The binder covered a largely hydrophobic surface of a Knr4/Smi1-like domain-containing protein from Streptomycetaceae, where a helix lay beside several strands and loops, with charged residues around the rim.

Target: MAAALRGGLTSTVVHVNDLEACFGQPRGYSTVDAWEELEAAVGPLPSDYKEFVAAYGPGVVGGFLHVLHPASAGHGMFEIMERMAPLYQELVPGPIPHPVFPSEPGMVQWAITVEGDACFLVPRPGGGWRIGVWFRQWAQWEEYEDSVPDWLLRQAGGTLVIDGLPLHVRGGFVPVD

Starting binder, 76 residues: MREEREELLERFRRYVREALENVEDADDDLVRALFRVAIELYVEVMEFFGVDEEEIEEAVEEAEERFDEFLRRRRR

In silico complex, binder last:
């Protein structure tokens, strides 16, 4: 049955099974109003990213990478971008190669690590988004074509190893709030 | 919980001691901008995990003093 369902209609089902294997049961953490306000400001975000955050809520991957949520009190994505954007803009263009929200187009920060690295959604010129990471320790910028859930799964599963991002499957995803 | 908060403060203090080694060739304005971003990202992390606000303020003040000394030493 699983093999028959992989023919183009079942990508989400396979993805969900992989997420549960690495991160455990989703808890159904969604705040619809928060997405609407954020997307009104930054444009449509990737649906698979929104589905991941709606399913799991804010939390820590591998004891290291904190996934943000737009509705987190005091630490929502909007609030963090308001505080950080003026600072990021001093590095743009330069160590950070792309403009940051509230610029249009602009990157949106979706995660922070316990070492002070920052993860962004980077808008593509033709629509869509990719991942950008600011590695604070080396003052370096890297980009990845993966979706957020795929990028997390590949690291948690050990098929993608990024120096400075030691993500683990043990404990998988630890909810916060 | 308490151990996690203490670990975050130690990570921040370690960063302050070591981070400036990697910006040796940058001019003072760029080093200042990089330092501001790093400090605020750490503050967000520490606040998120509930590190006491007064401890954060003390650590940031200490970091800013070390940074100012670093810039003075570069000018010599």

All structures and outcomes here were computed, and real binding may differ. Three-letter names denote target residues unless marked as the binder's.

The first trial mutated tyrosine 15 to phenylalanine, phenylalanine 35 to isoleucine, arginine 36 to glutamate and tyrosine 42 to serine. Tyrosine 15 had touched Arg136, arginine 36 Leu87 and Glu90, and tyrosine 42 Glu115, while position 35 had no stable contact. The predicted verdict was strongly detrimental. The binder shifted, serine hydrogen-bonded to Arg136 instead of Glu115, and glutamate lost the Glu90 salt bridge, perhaps through repulsion.

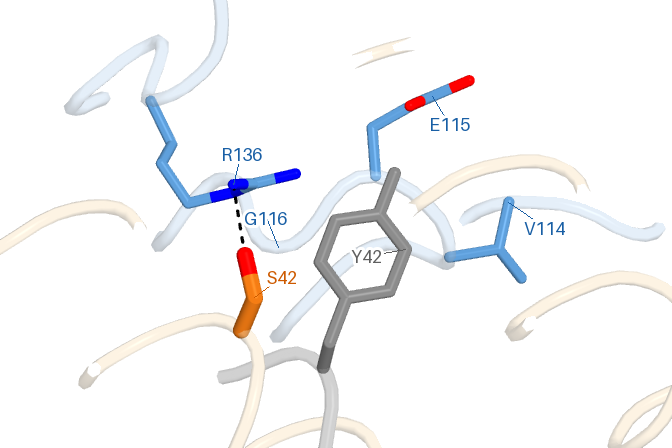
Tyrosine 42 to serine near Glu115 and Arg136, with the old side chain gray, the new one orange and target residues blue. The close-ups each come from a single predicted structure, whose polar contacts are dashed; the description keeps to bonds found in a majority of the models.

Next came glutamate 40 to lysine and leucine 41 to glutamine, in the binder's second helix. Both had touched Met84, the glutamate also Leu87, and the leucine Gly116 and Ala118. According to the model, the pair greatly decreased binding. Lysine kept only Leu87, and glutamine lay against Met84, Leu87, Tyr88 and Arg136, plausibly a poor setting for a polar amide.

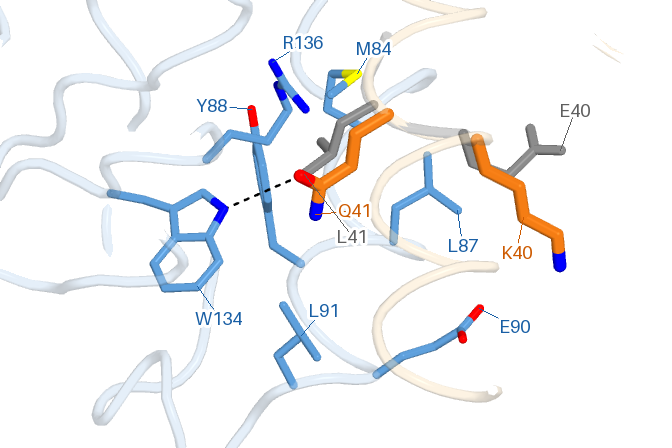
Leucine 41 to glutamine and glutamate 40 to lysine near Met84, Leu87 and Tyr88, with the old binder laid onto the new pose.

The third trial combined tyrosine 15 to phenylalanine, leucine 34 to proline, arginine 36 to tyrosine and glutamate 44 to aspartate. Leucine 34 had rested on Leu91 and Trp134, and glutamate 44 on Ile80 and Ile112, with a salt bridge to Arg83. Predicted affinity fell steeply. No reliable pose emerged, possibly because proline disrupted the second helix.

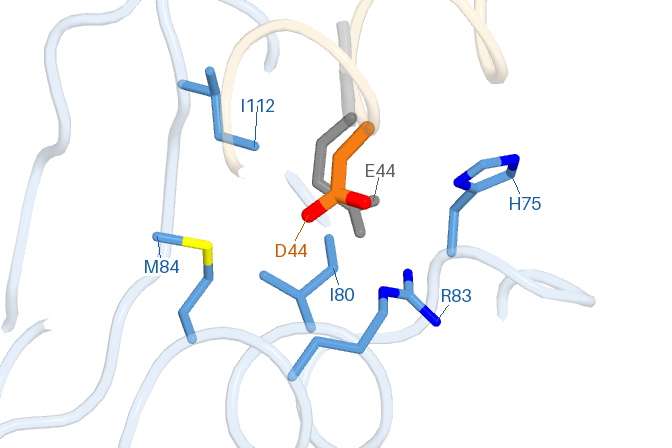
Glutamate 44 to aspartate near Ile80 and Arg83, with the variant laid onto the earlier pose.

Tyrosine 15 to tryptophan, asparagine 22 to threonine, leucine 41 to valine and glutamate 44 to glutamine followed. Asparagine 22 had hydrogen-bonded to the Gln137 backbone. The variant was computed to be detrimental. Threonine lost that bond, valine no longer reached Ala118, and glutamine touched Arg83 without a salt bridge; any of these could have contributed.

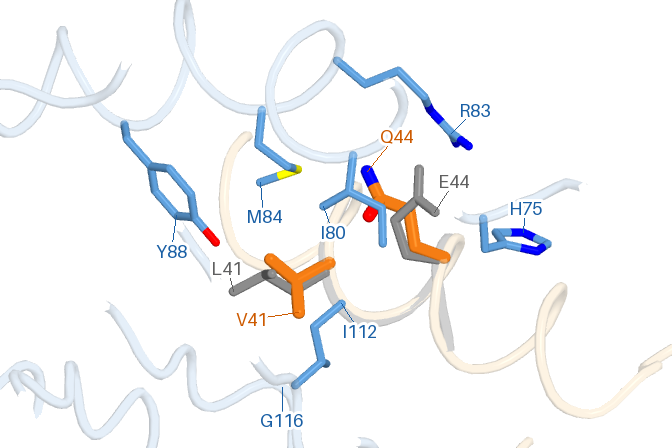
Leucine 41 to valine and glutamate 44 to glutamine near Ile80, Arg83, Met84 and Ile112.

The fifth trial changed tyrosine 15 to asparagine and glutamate 40 to glycine, residues that had leaned on Arg136 and on Met84 and Leu87, respectively. The model indicated increased binding, and this became the working design. Asparagine still touched Arg136 and added a hydrogen bond to Glu115, while glycine made little contact. The new bond may have helped, as may removing a charge from beside hydrophobic residues.

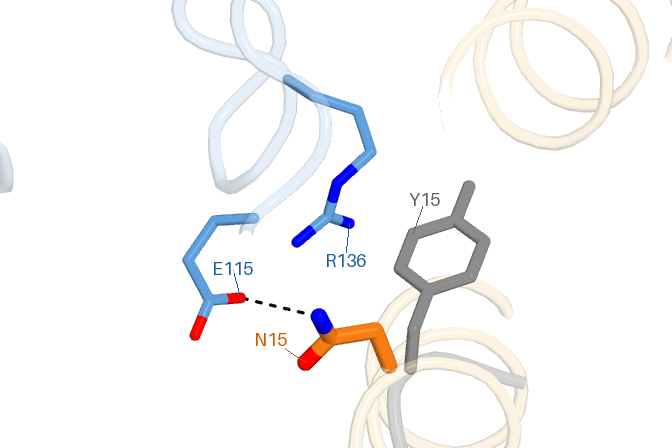
Tyrosine 15 to asparagine beside Glu115 and Arg136.

That design received leucine 8 to phenylalanine, arginine 14 to glutamine, leucine 34 to valine and glutamate 47 to tyrosine. The leucines had packed on Val114 and on Leu91, Trp134 and Ala139, respectively; arginine had grazed Glu115, and glutamate His75. Expected affinity held steady, so the mutations were dropped. Positions 8 and 14 lost contact and valine loosened, perhaps offset by tyrosine settling against His75.

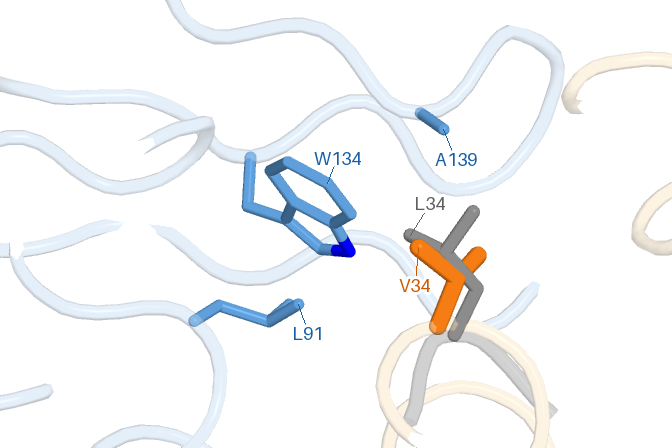
Leucine 34 to valine near Leu91, Trp134 and Ala139.

The seventh trial tested tyrosine 42 to asparagine alone. The tyrosine had packed on Gly116 and hydrogen-bonded to Arg136 and the Glu115 backbone. The mutation was predicted to be inconsequential and was set aside. Asparagine only brushed these residues, but the binder's Asn15 switched its hydrogen bond from Glu115 to Arg136, possibly compensating.

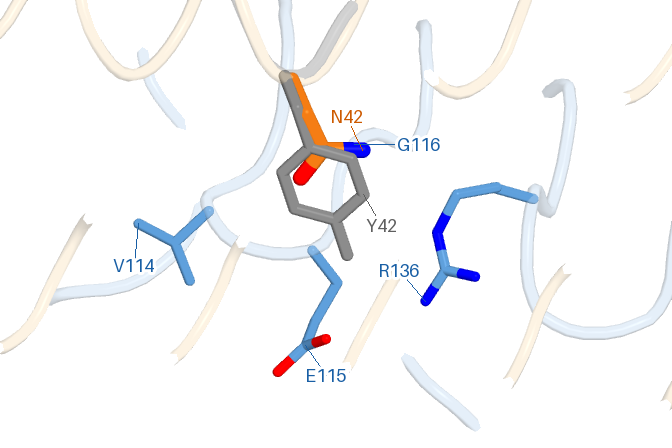
Tyrosine 42 to asparagine near Glu115, Gly116 and Arg136.

Glutamate 24 to arginine, arginine 36 to alanine, phenylalanine 48 to methionine and phenylalanine 49 to glutamate came next. Position 24 had no lasting contact, arginine 36 paired with Glu90, phenylalanine 48 touched His66, His75 and Val176, and phenylalanine 49 touched Val60. Modelled binding was essentially unaffected, and the working design stayed. Methionine packed on His66, Leu68 and His75, and glutamate 49 hydrogen-bonded to His66, suggesting an adaptable edge. The Glu90 salt bridge seemed dispensable.

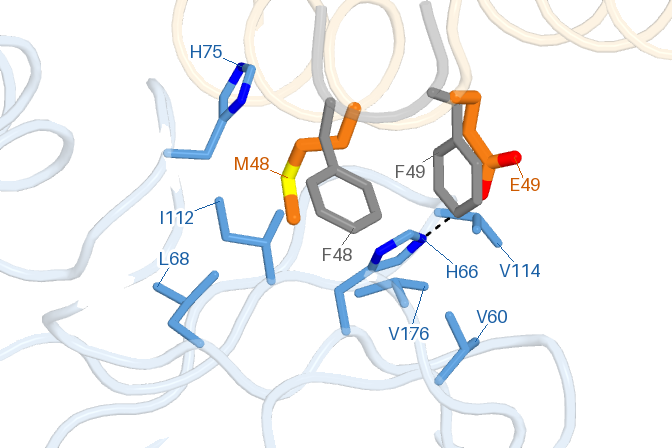
Phenylalanine 48 to methionine and phenylalanine 49 to glutamate near Val60, His66, Leu68 and His75.

The ninth trial changed only valine 37 to alanine, where the valine had nestled among Leu87, Tyr88 and Leu91. Predicted affinity dropped sharply. The model could no longer place the binder with confidence, probably because alanine was too small to fill this hydrophobic hollow.

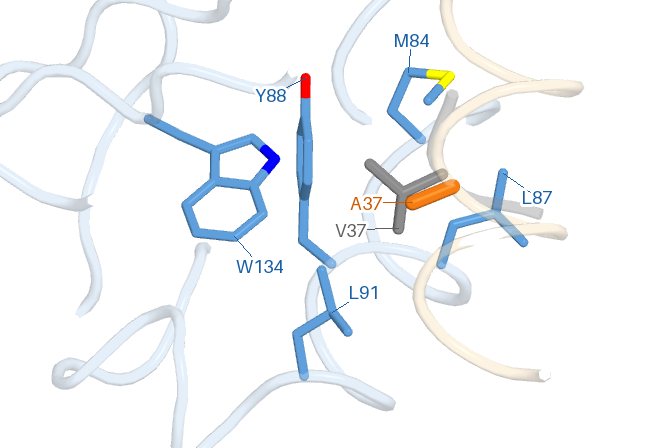
Valine 37 to alanine among Leu87, Tyr88 and Leu91.

The tenth joined arginine 11 to tyrosine, leucine 34 to glutamate, glutamate 44 to lysine and phenylalanine 48 to methionine. Arginine 11 had touched Val114 and paired with Glu115, while glutamate 44 had paired with Arg83. The computed verdict was neutral, and nothing was kept. Tyrosine made little contact, glutamate 34 retained only Leu91, and methionine reached Ile112. Lysine paired with Glu79 and the binder's Glu47 took over Arg83, which may explain why the charge reversal was tolerated.

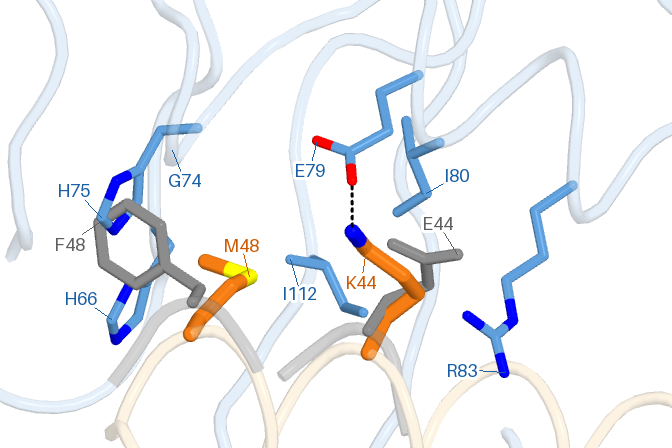
Glutamate 44 to lysine and phenylalanine 48 to methionine near His75, Glu79, Arg83 and Ile112.

The eleventh trial brought glutamate 18 to glutamine, alanine 19 to phenylalanine, tyrosine 42 to asparagine and glutamate 44 to isoleucine. Positions 18 and 19 had made little or no contact, tyrosine 42 had bonded to Glu115 and Arg136, and glutamate 44 had lain on Ile80 and Met84 beside Arg83. According to the model, binding increased, and all four entered the working design. Isoleucine packed on Ile80, Arg83, Met84 and Ile112, while the other three hardly met the target. That hydrophobic fit was a likely contributor, though it was not tested alone.

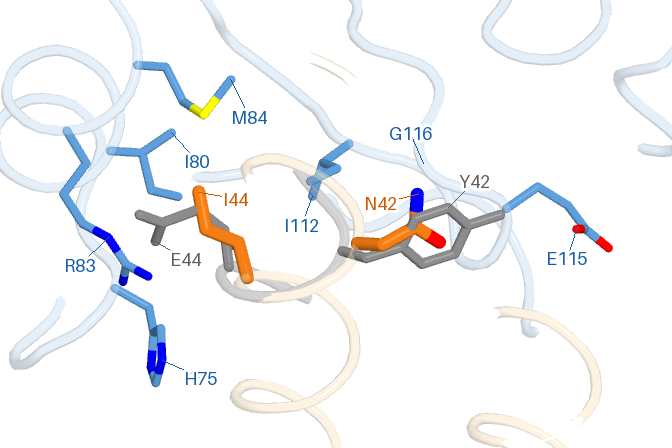
Glutamate 44 to isoleucine and tyrosine 42 to asparagine near Ile80, Met84, Ile112 and Glu115.

Leucine 34 to alanine and isoleucine 44 to methionine then altered the residues covering Leu91, Trp134 and Ala139 and the patch around Ile80. Expected affinity barely moved, so neither was retained. Alanine only skimmed its neighbors, suggesting that bulk mattered little there, and methionine preserved the packing on Ile80, Arg83 and Met84.

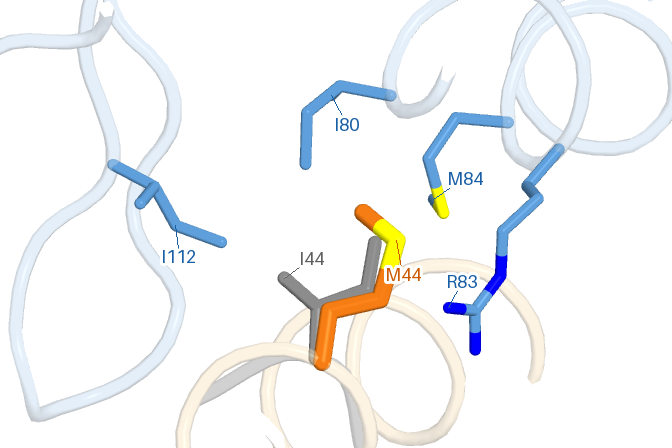
Isoleucine 44 to methionine near Ile80, Arg83, Met84 and Ile112.

Valine 23 to glutamine changed a binder loop residue with no persistent target contact. It was predicted to be inconsequential and was not adopted. Glutamine merely grazed Gln137 and Ala139, apparently too peripheral to matter.

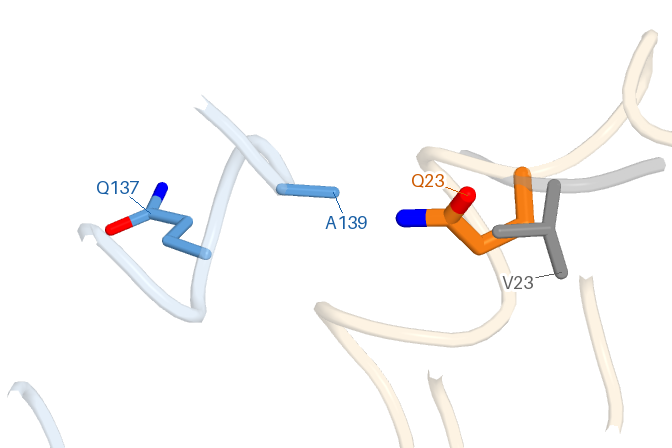
Valine 23 to glutamine near Gln137 and Ala139.

The fourteenth trial paired alanine 33 to tyrosine with valine 45 to serine. Alanine had touched Leu91, and valine Ile112 and Val114. The model showed binding about unchanged, and the working design stood. Tyrosine lay on Glu90 and Leu91, while serine hydrogen-bonded to the backbone of Thr113 and Val114, perhaps making up for lost packing.

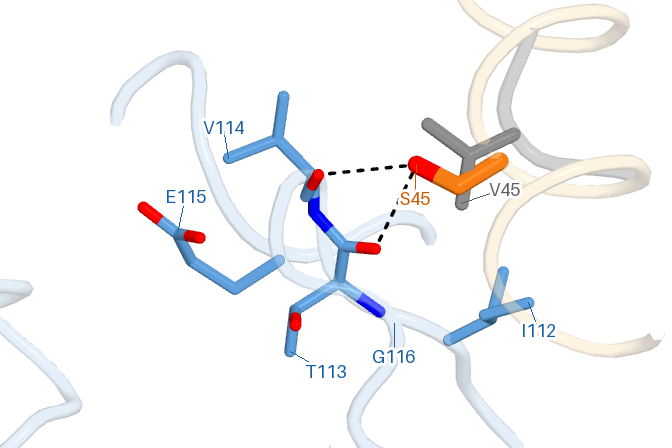
Valine 45 to serine beside Ile112, Thr113 and Val114.

Asparagine 15 to serine, leucine 34 to phenylalanine, arginine 36 to glutamine and glutamate 47 to tryptophan followed. Asparagine had hydrogen-bonded to Glu115 and Arg136, leucine had covered Leu91, Trp134 and Ala139, and arginine and glutamate had paired with Glu90 and Arg83. Predicted affinity fell a long way. The pose moved, serine and glutamine lost contact, phenylalanine kept only Leu91, and tryptophan lay on His75, Glu79 and Arg83. Lost polar bonds or added bulk could have been responsible.

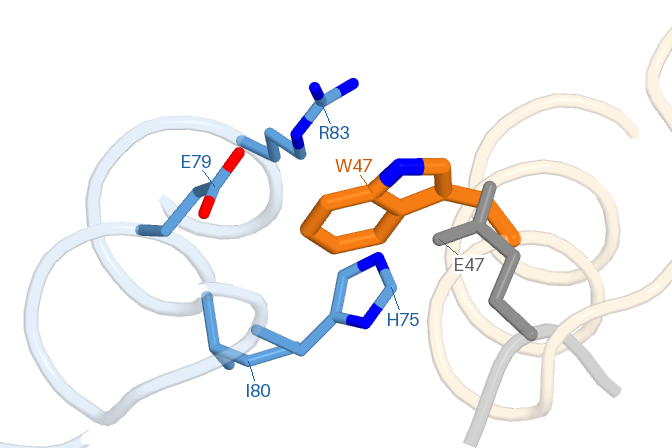
Glutamate 47 to tryptophan near His75, Glu79 and Arg83.

Asparagine 42 to histidine replaced a residue that only brushed Glu115 and Gly116. The computed verdict was beneficial, and the mutation was kept. Histidine packed on both and hydrogen-bonded to the Glu115 backbone, as tyrosine once had. Its longer reach probably helped, even though the binder's Asn15 and Asn22 lost some hydrogen bonds.

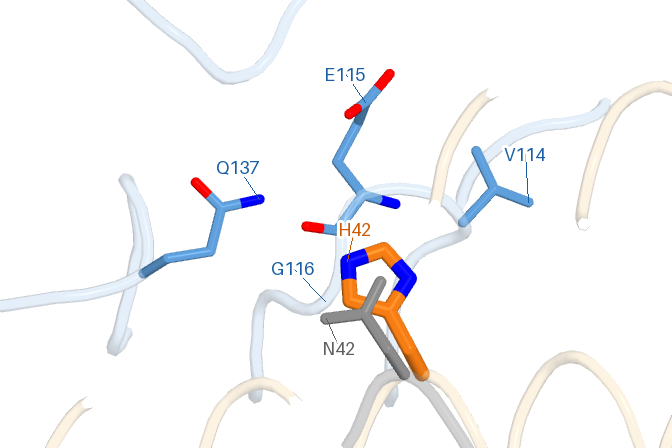
Asparagine 42 to histidine near Val114, Glu115 and Gly116.

This was the best design overall, predicted to bind far better than the start, with a confidently modelled interface. It carried the new binder residues Asn15, Gln18, Phe19, Gly40, His42 and Ile44.

Final binder: MREEREELLERFRRNVRQFLENVEDADDDLVRALFRVAIGLHVIVMEFFGVDEEEIEEAVEEAEERFDEFLRRRRR

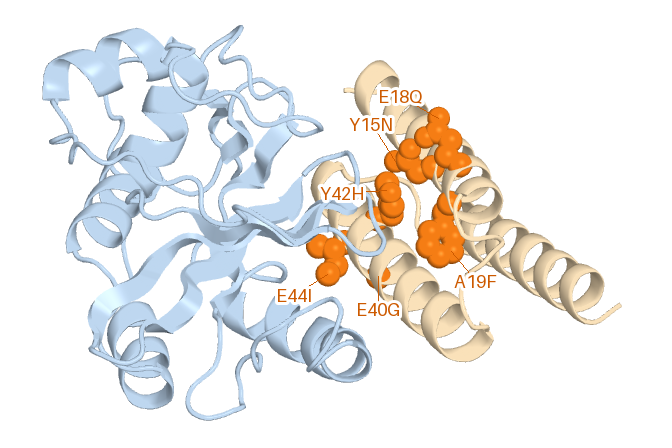
The final complex, with the target pale blue, the binder pale orange and the changed side chains as orange spheres.

The predictions favored a hydrophobic face on the binder's second helix: valine 37 against Leu87, Tyr88 and Leu91, leucine 41 against Met84 and Ile112, and isoleucine or methionine 44 over Ile80. Around Glu115 they favored hydrogen-bonding side chains, histidine at 42 and, less certainly, asparagine at 15. Binder positions 33, 34, 45, 48 and 49 contributed packing but accepted substitutes, and no single salt bridge appeared essential. The clearest thing to avoid was shrinking valine 37. Smaller or polar residues at 41, proline within the helix, and bulky rings at 34 and 47 together also looked unfavorable, though each appeared only alongside other mutations.